Scientist: What surface does the binder cover? The target is the RRM domain of yeast Regulator of rDNA transcription protein 5, and the binder is a 75-residue minibinder.

Target: TTVYISNLPFTASERDLHAFLNNYGASSVLIPTQTVRRFSKRHNSNPRKPLGIAFAQFANNTLALKAIQDLNGTVFQNQKLFLKLHVP

Starting binder: SALERERYRYIVRLLYRFHYLVLNGGRVPDDFPPPIDDSMDSEAGARRAADRLAASLDPHSAQNMRRYAESLFND

Computed backbone of the complex, before any changes:
């Protein structure tokens, strides 16, 4: 079962987010990144930047729903996170 | 302005990829072409395309992508 997380701090690591979710039984966490095109020639590389979202895996729907119930709208690293079930 | 047109065209690419990532649970195919066409040759056309893609997102995802795009332009 997958939980979709938005409004994640751009500085958050998968390790820190997984630790935040560990008490709810998250088995893995993915923070998608992409290489971005610069609009300024001042920069000498195209950095990889996280999108500010994440996907967390839970063993079952019950664990995922408990995490959403308790953590949606709560603060992580000074930003309010939004959590919902991922629906493919 | 040409600068604003390119900003909107880039937002279209970001939103399209974002939609794909959300629909596929973070999975992205190796060959992921952006949906850019001639309608985006003007600022107004590019803005309309970006607005359409943003409107199809839930409010939190839309806010997230706006925040992300702004962080890139202020680099």
């Amino acid at each position: 079962t997958t939980v979709y997380i938005s409004n994640l701090p751009f500085t958050a690591s998968e390790r820190d987010l997984h630790a935040f979710l560990n008490n709810y039984g998250a088995s893995s966490v993915l923070i998608p990144t992409q290489t971005v095109r610069r609009f300024s020639k001042r920069h000498n590389s195209n950095p990889r930047k996280p999108l500010g979202i994440a996907f967390a895996q839970f063993a079952n729907n019950t664990l995922a729903l408990k995490a959403i119930q308790d953590l949606n709208g709560t603060v992580f690293q000074n930003q309010k996170l939004f959590l919902k079930l991922h629906v493919p | 302005s040409a600068l604003e047109r390119e900003r909107y065209r880039y937002i279209v690419r970001l939103l399209y990829r974002f939609h794909y990532l959300v629909l596929n649970g973070g999975r992205v195919p190796d060959d992921f072409p952006p949906p850019i066409d001639d309608s985006m040759d003007s600022e107004a056309g590019a803005r309309r395309a970006a607005d359409r893609l943003a409107a199809s997102l839930d409010p939190h995802s839309a806010q997230n992508m706006r925040r992300y795009a702004e962080s890139l332009f202020n680099d």

Colleague: It lies across the target's strands and adjoining loops, mainly using its first and third helices. All structures and outcomes here are computed, and none has been checked by experiment.

Scientist: Take lysine in place of Arg7, glutamine in place of Asn64 and asparagine in place of Leu72.

Colleague: Predicted stability is about the same as for the starting design, our incumbent. Lys7, in helix 1, settles against target Phe39. In helix 3, Gln64 hydrogen-bonds to the target backbone at Leu8 and Gly52 instead of Asn7 and Leu51, while Asn72 gives up leucine's packing against target Val36 and Lys49. Gains and losses may cancel.

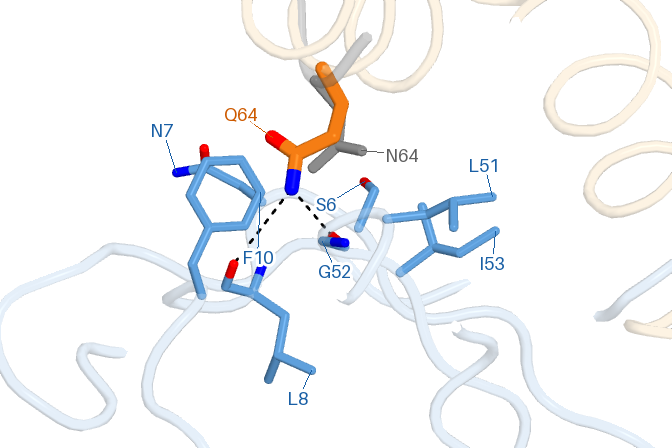
Glutamine in place of Asn64 near target Asn7, Leu8, Leu51 and Gly52, with the old side chain gray, the new orange and target residues blue. These views use one predicted model apiece and draw its polar contacts as dashes; the text follows the consensus of the predictions, so the two can differ.

Scientist: What about tyrosine in place of Arg7?

Colleague: The complex is predicted to be about as stable. Like arginine, the ring only grazes target Phe39.

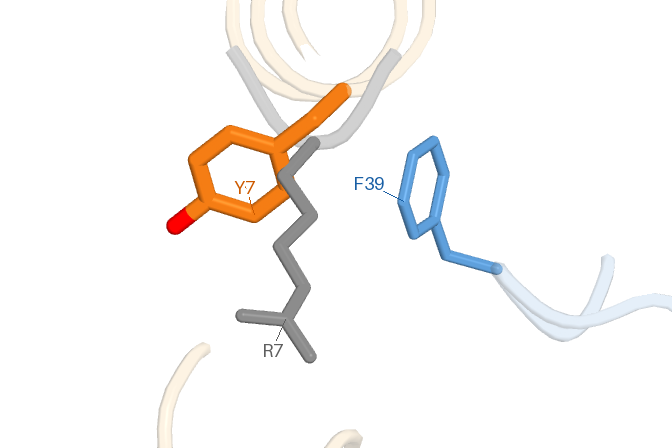
Tyrosine in place of Arg7, with target Phe39.

Scientist: And threonine in place of Ser61, in helix 3?

Colleague: No real change is predicted. Both side chains offer a hydroxyl, and both hydrogen-bond to target Tyr4.

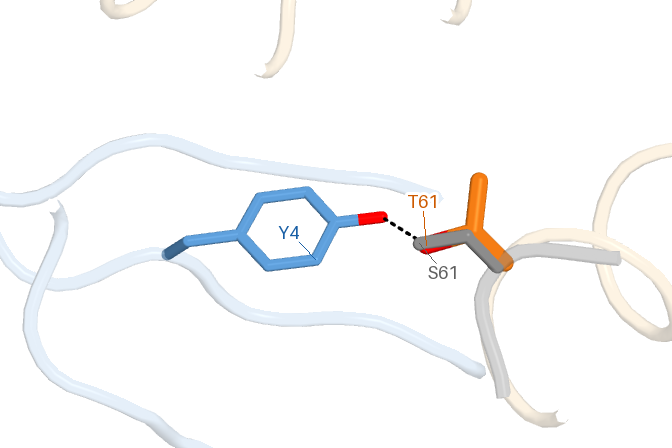
Threonine in place of Ser61, with target Tyr4.

Scientist: Suppose we put phenylalanine in place of Leu14, alanine in place of Asp58 and histidine in place of Ser61.

Colleague: That mutant is predicted to destabilize the complex. Its placement is uncertain, so only the old contacts offer clues. Leu14 just brushes target Gln34, but Asp58, in a loop, forms a salt bridge with target Lys84 that alanine cannot make. Histidine may also fit poorly beside target Tyr4.

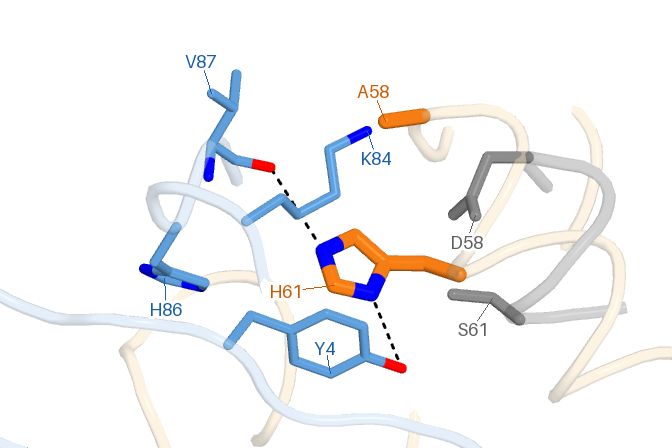
Histidine in place of Ser61 and alanine in place of Asp58, with target Tyr4 and Lys84.

Scientist: How about glycine in place of Asn64, asparagine in place of Tyr68 and serine in place of Asp75?

Colleague: Together they are predicted to destabilize the complex, with no reliable binding arrangement. They remove Asn64's hydrogen-bonding amide, the ring that rests against target Phe10, Lys49, Pro50 and Leu51, and the terminal salt bridge to target Lys49. Any of these losses could matter.

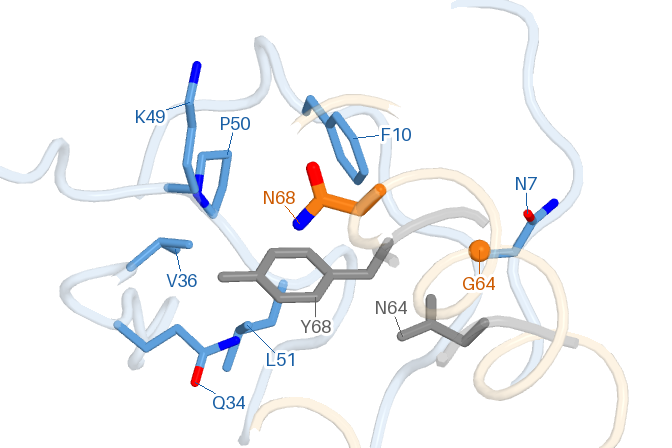
Asparagine in place of Tyr68 and glycine in place of Asn64, with target Asn7, Phe10, Lys49, Pro50 and Leu51.

Scientist: What does lysine in place of Arg7 do alone?

Colleague: It leaves predicted stability essentially unchanged. Lysine lies closer against target Phe39, but binder Leu21 loses contact with target Pro32, so the interface seems to shift without improving.

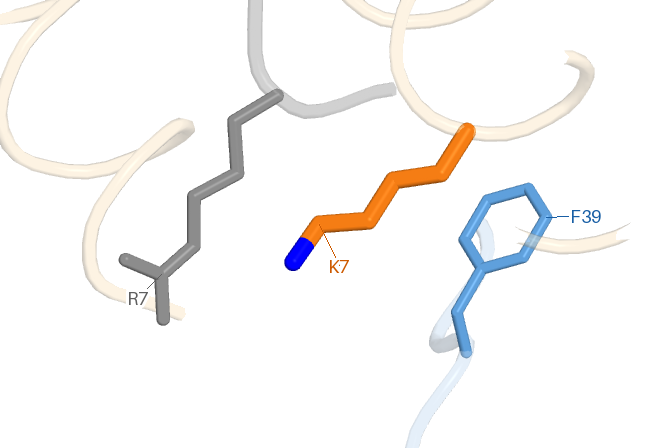
Lysine in place of Arg7 beside target Phe39, with the old binder laid onto the new pose.

Scientist: Consider tyrosine in place of Leu21, tyrosine in place of Asp58 and histidine in place of Asn64.

Colleague: The prediction is a destabilized complex, and the binder has no dependable position. In the incumbent, Leu21 of helix 1 fits against target Pro32 and Leu51, and Asn64 against the target backbone. Rings may crowd both places, and the salt bridge to target Lys84 is again impossible.

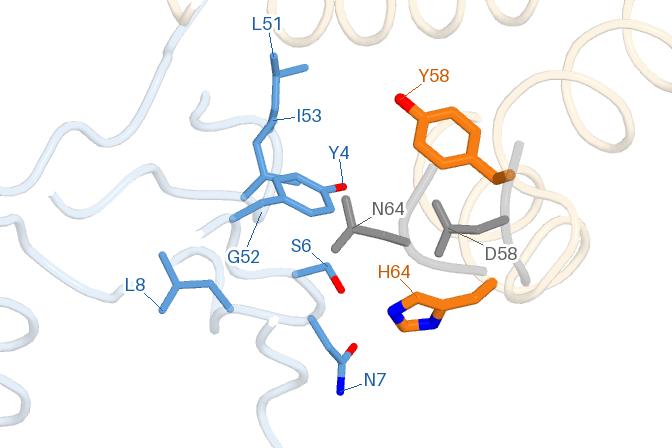
Histidine in place of Asn64 and tyrosine in place of Asp58, laid onto the earlier pose, with target Tyr4, Asn7, Leu51 and Gly52.

Scientist: And arginine in place of Glu6, in helix 1?

Colleague: The predicted effect is neutral. Glutamate hardly reaches the target. Arginine leans against target Phe39 but brings positive charge near target Arg37, perhaps offsetting the gain.

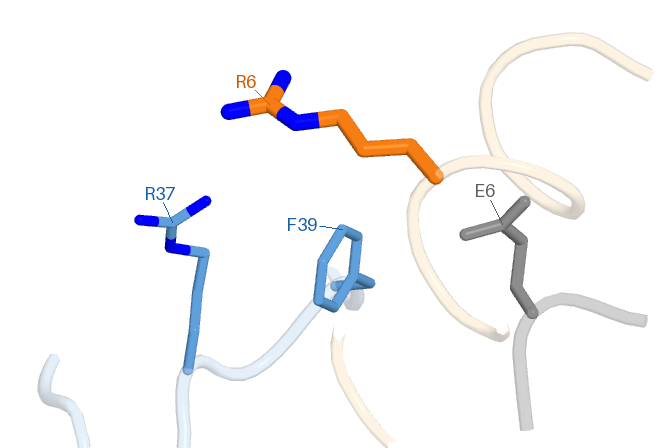
Arginine in place of Glu6 beside target Arg37 and Phe39, with the old binder laid onto the new pose.

Scientist: Further along that helix, what about glutamine in place of Arg13?

Colleague: This is predicted neither to stabilize nor to destabilize the complex. Arg13 sits near the like charge of target Arg37, while glutamine makes no lasting contact. Any repulsion there apparently costs little.

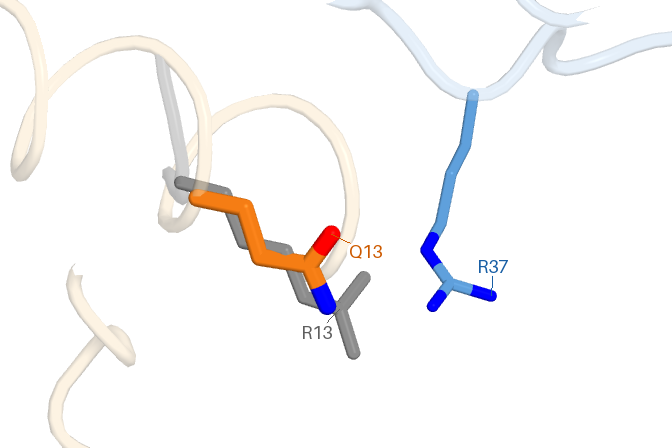
Glutamine in place of Arg13, with target Arg37.

Scientist: Take proline in place of Val22, phenylalanine in place of Gly25 and proline in place of Asp75.

Colleague: These are predicted to destabilize the complex severely, leaving its geometry unresolved. In the incumbent, Val22 touches target Tyr4, and the backbones of Val22 and Gly25 hydrogen-bond to target His86. Proline could distort helix 1, and phenylalanine could strain the following loop. Asp75's charge goes too, so no single cause stands out.

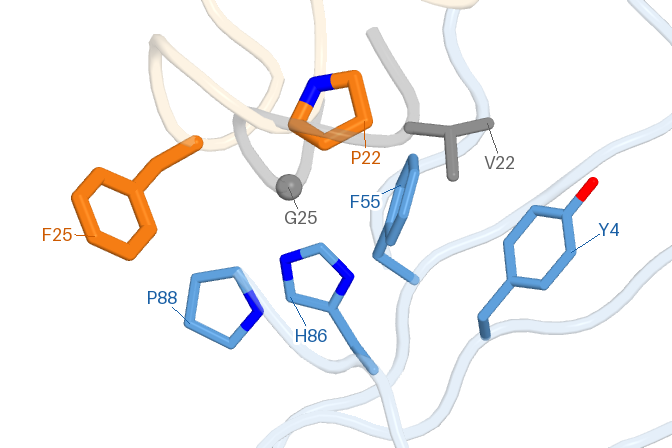
Phenylalanine in place of Gly25 and proline in place of Val22, laid onto the earlier pose, with target Tyr4 and His86.

Scientist: What happens with phenylalanine in place of Leu72?

Colleague: Stability is predicted to hold about level. The ring keeps leucine's contact with target Val36 but loses the one with Lys49, so extra bulk seems to add little.

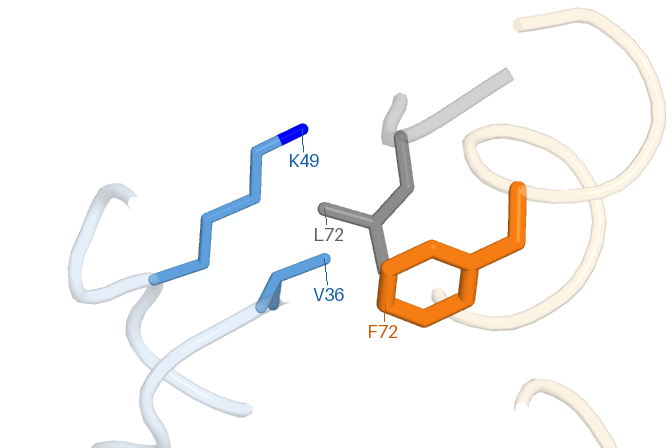
Phenylalanine in place of Leu72, with target Val36 and Lys49.

Scientist: And alanine in place of Gly26?

Colleague: This mutation is predicted to destabilize the complex, and no trustworthy pose emerges. The loop glycine only skims target Leu30 and Phe55, so contacts explain little. The loop may need a backbone shape that favors glycine, or lack room for a methyl group.

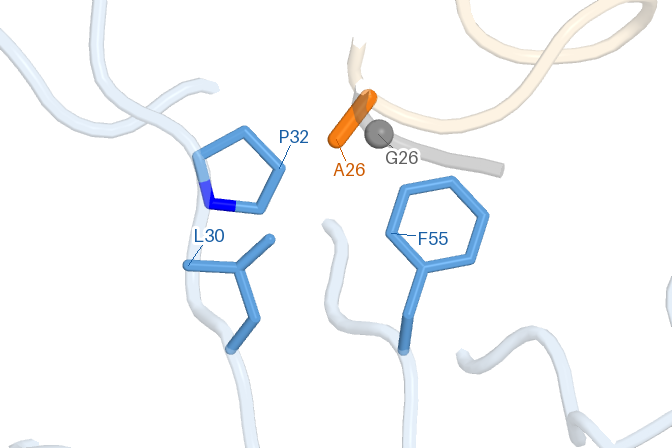
Alanine in place of Gly26, with target Leu30, Pro32 and Phe55.

Scientist: How about tyrosine in place of Leu14, isoleucine in place of Val22 and aspartate in place of Asn64?

Colleague: This mutant is predicted to stabilize the complex greatly, and it becomes the incumbent. Where leucine hardly touched, Tyr14 lies against target Gln34 and Val36 and hydrogen-bonds to the backbone of Arg37. Ile22 keeps the contact with target Tyr4. Asp64 retains the bond to target Asn7's backbone and adds bonds to target Tyr4 and Ser6, whose hydroxyls suit a carboxylate. Binder Ser61 loses its own bond to Tyr4. The three mutations arrive together, so none can take sole credit.

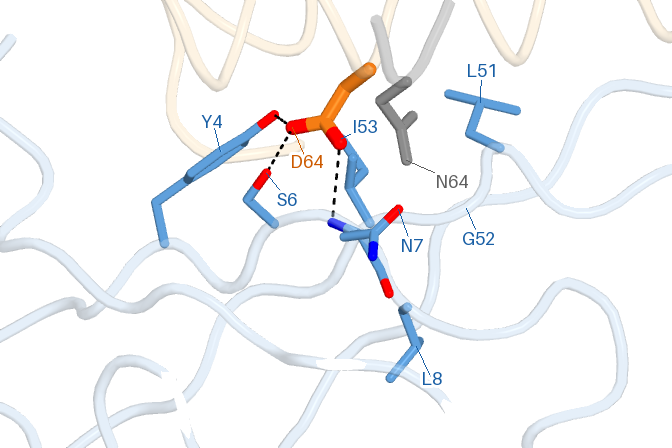
Aspartate in place of Asn64, with target Tyr4, Ser6, Asn7 and Ile53.

Scientist: On that background, what about tryptophan in place of Tyr68?

Colleague: It is predicted to stabilize the complex further, making this the new incumbent. Tyr68 had come to rest against target Leu51 alone. The broader indole also reaches target Phe10 and Gln34 and hydrogen-bonds to the backbone of Pro50, so it probably fills this site better.

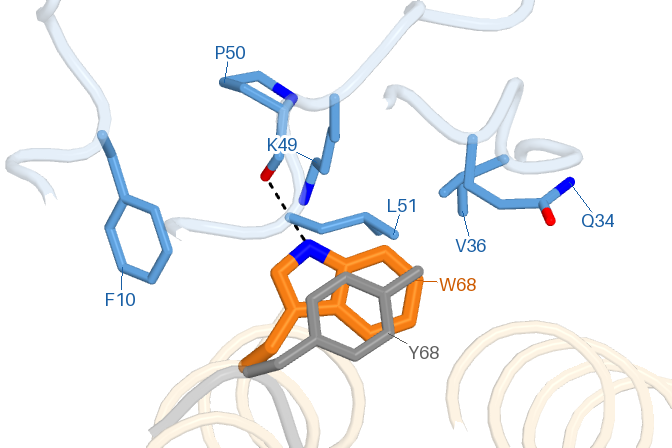
Tryptophan in place of Tyr68, with target Phe10, Gln34, Pro50 and Leu51.

Scientist: Now take glutamate in place of each of Tyr10, Pro35 and Asn74.

Colleague: A destabilized complex is predicted. Tyr10, in helix 1, hydrogen-bonds to target Arg37 and lies against it and Phe39. Glutamate keeps only the Phe39 contact, despite a charge that might attract arginine. Binder Tyr14 and Arg17 also lose packing against target Gln34. Binder positions 35 and 74 have no persistent contact before or after, though they could act indirectly.

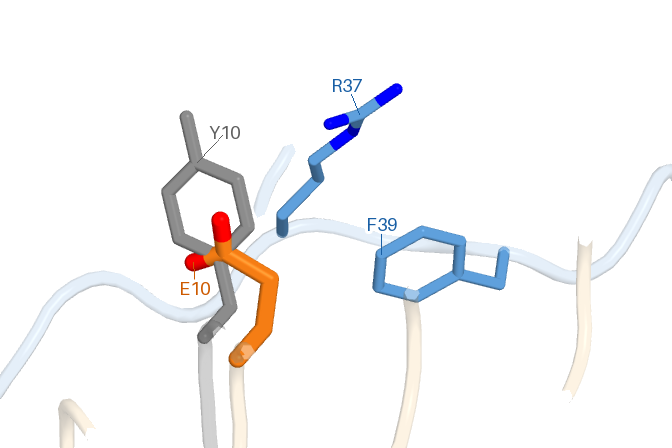
Glutamate in place of Tyr10, with target Arg37 and Phe39.

Scientist: What about glutamate in place of Tyr10, valine in place of Ile22 and isoleucine in place of Leu23?

Colleague: Predicted stability roughly matches the incumbent's, so the incumbent stays. Glu10 again touches only target Phe39, and Val22 still meets target Tyr4. Unlike the more distant leucine, Ile23 makes a backbone hydrogen bond to target His86, while binder Leu21 loses its packing. Glu10 can evidently be tolerated, so it may not explain the previous loss alone.

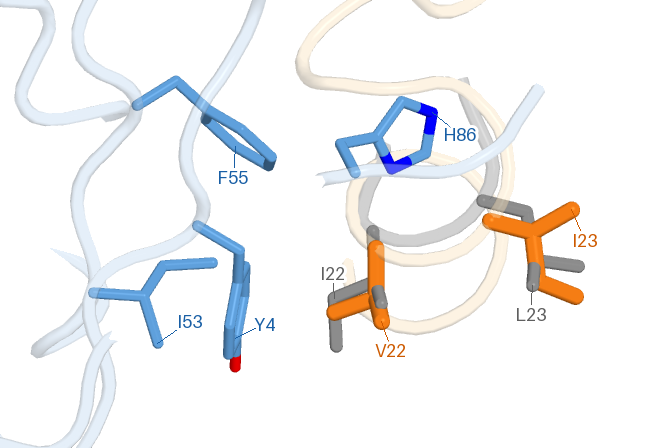
Valine in place of Ile22 and isoleucine in place of Leu23, with target Tyr4 and His86.

Scientist: And serine in place of Asp64?

Colleague: Serine is predicted to destabilize the complex. It keeps the bond to target Asn7's backbone but loses those to target Tyr4 and Ser6, along with packing against Ser6 and Ile53. Binder Ser61 regains its bond to Tyr4, apparently without compensating. This single change suggests that aspartate's reach and charge matter.

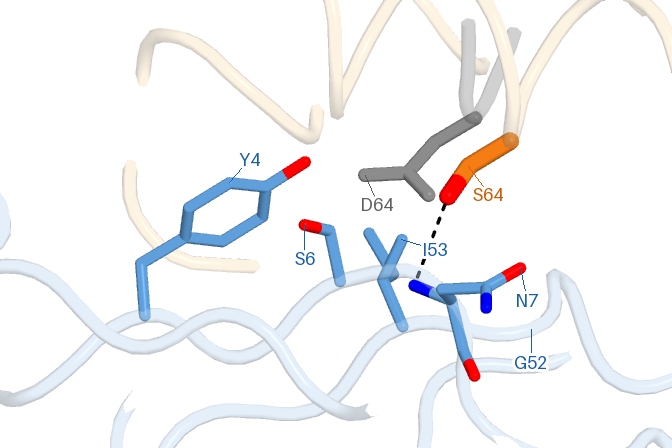
Serine in place of Asp64, with target Tyr4, Ser6, Asn7 and Ile53.

Scientist: Which design comes out best?

Colleague: The one carrying Tyr14, Ile22, Asp64 and Trp68. It is predicted to form a much more stable complex than the starting design, with a confidently modelled interface.

Final binder: SALERERYRYIVRYLYRFHYLILNGGRVPDDFPPPIDDSMDSEAGARRAADRLAASLDPHSAQDMRRWAESLFND

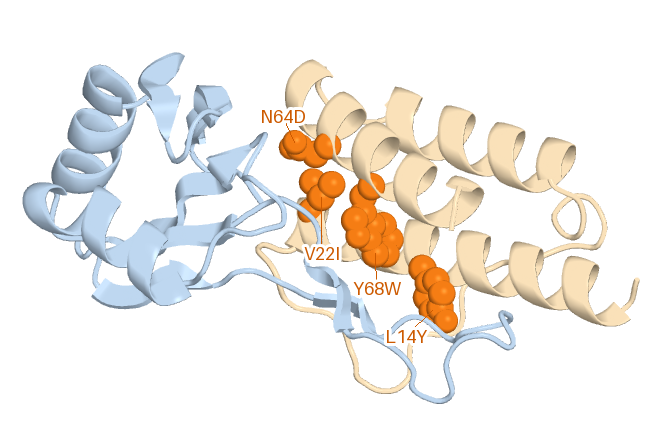
The whole final complex, with the target pale blue, the binder pale orange and side chains that differ from the start as orange spheres.

Scientist: So what does this target want from a binder?

Colleague: The predictions favor aspartate at binder position 64, bonding to target Tyr4 and Ser6, and tryptophan at 68, spanning target Phe10, Gln34 and Leu51. Single mutations support both. Tyrosine at 14, reaching target Gln34, Val36 and Arg37, looks useful but is never isolated. Around them, the best model has nonpolar Phe18, Leu21 and Ile22 against the target's strands and loops, Arg17 and Arg67 making hydrogen bonds, and Asp58 and Asp75 paired with target Lys84 and Lys49. Binder positions 6, 7, 13 and 72 tolerate the changes tried, with no predicted gain.

The predictions argue against serine at 64 and alanine at 26. Less certainly, since these mutations come in groups, they disfavor proline at 22, rings at 21 and 25, a small side chain at 68, and removing the acids at 58 and 75.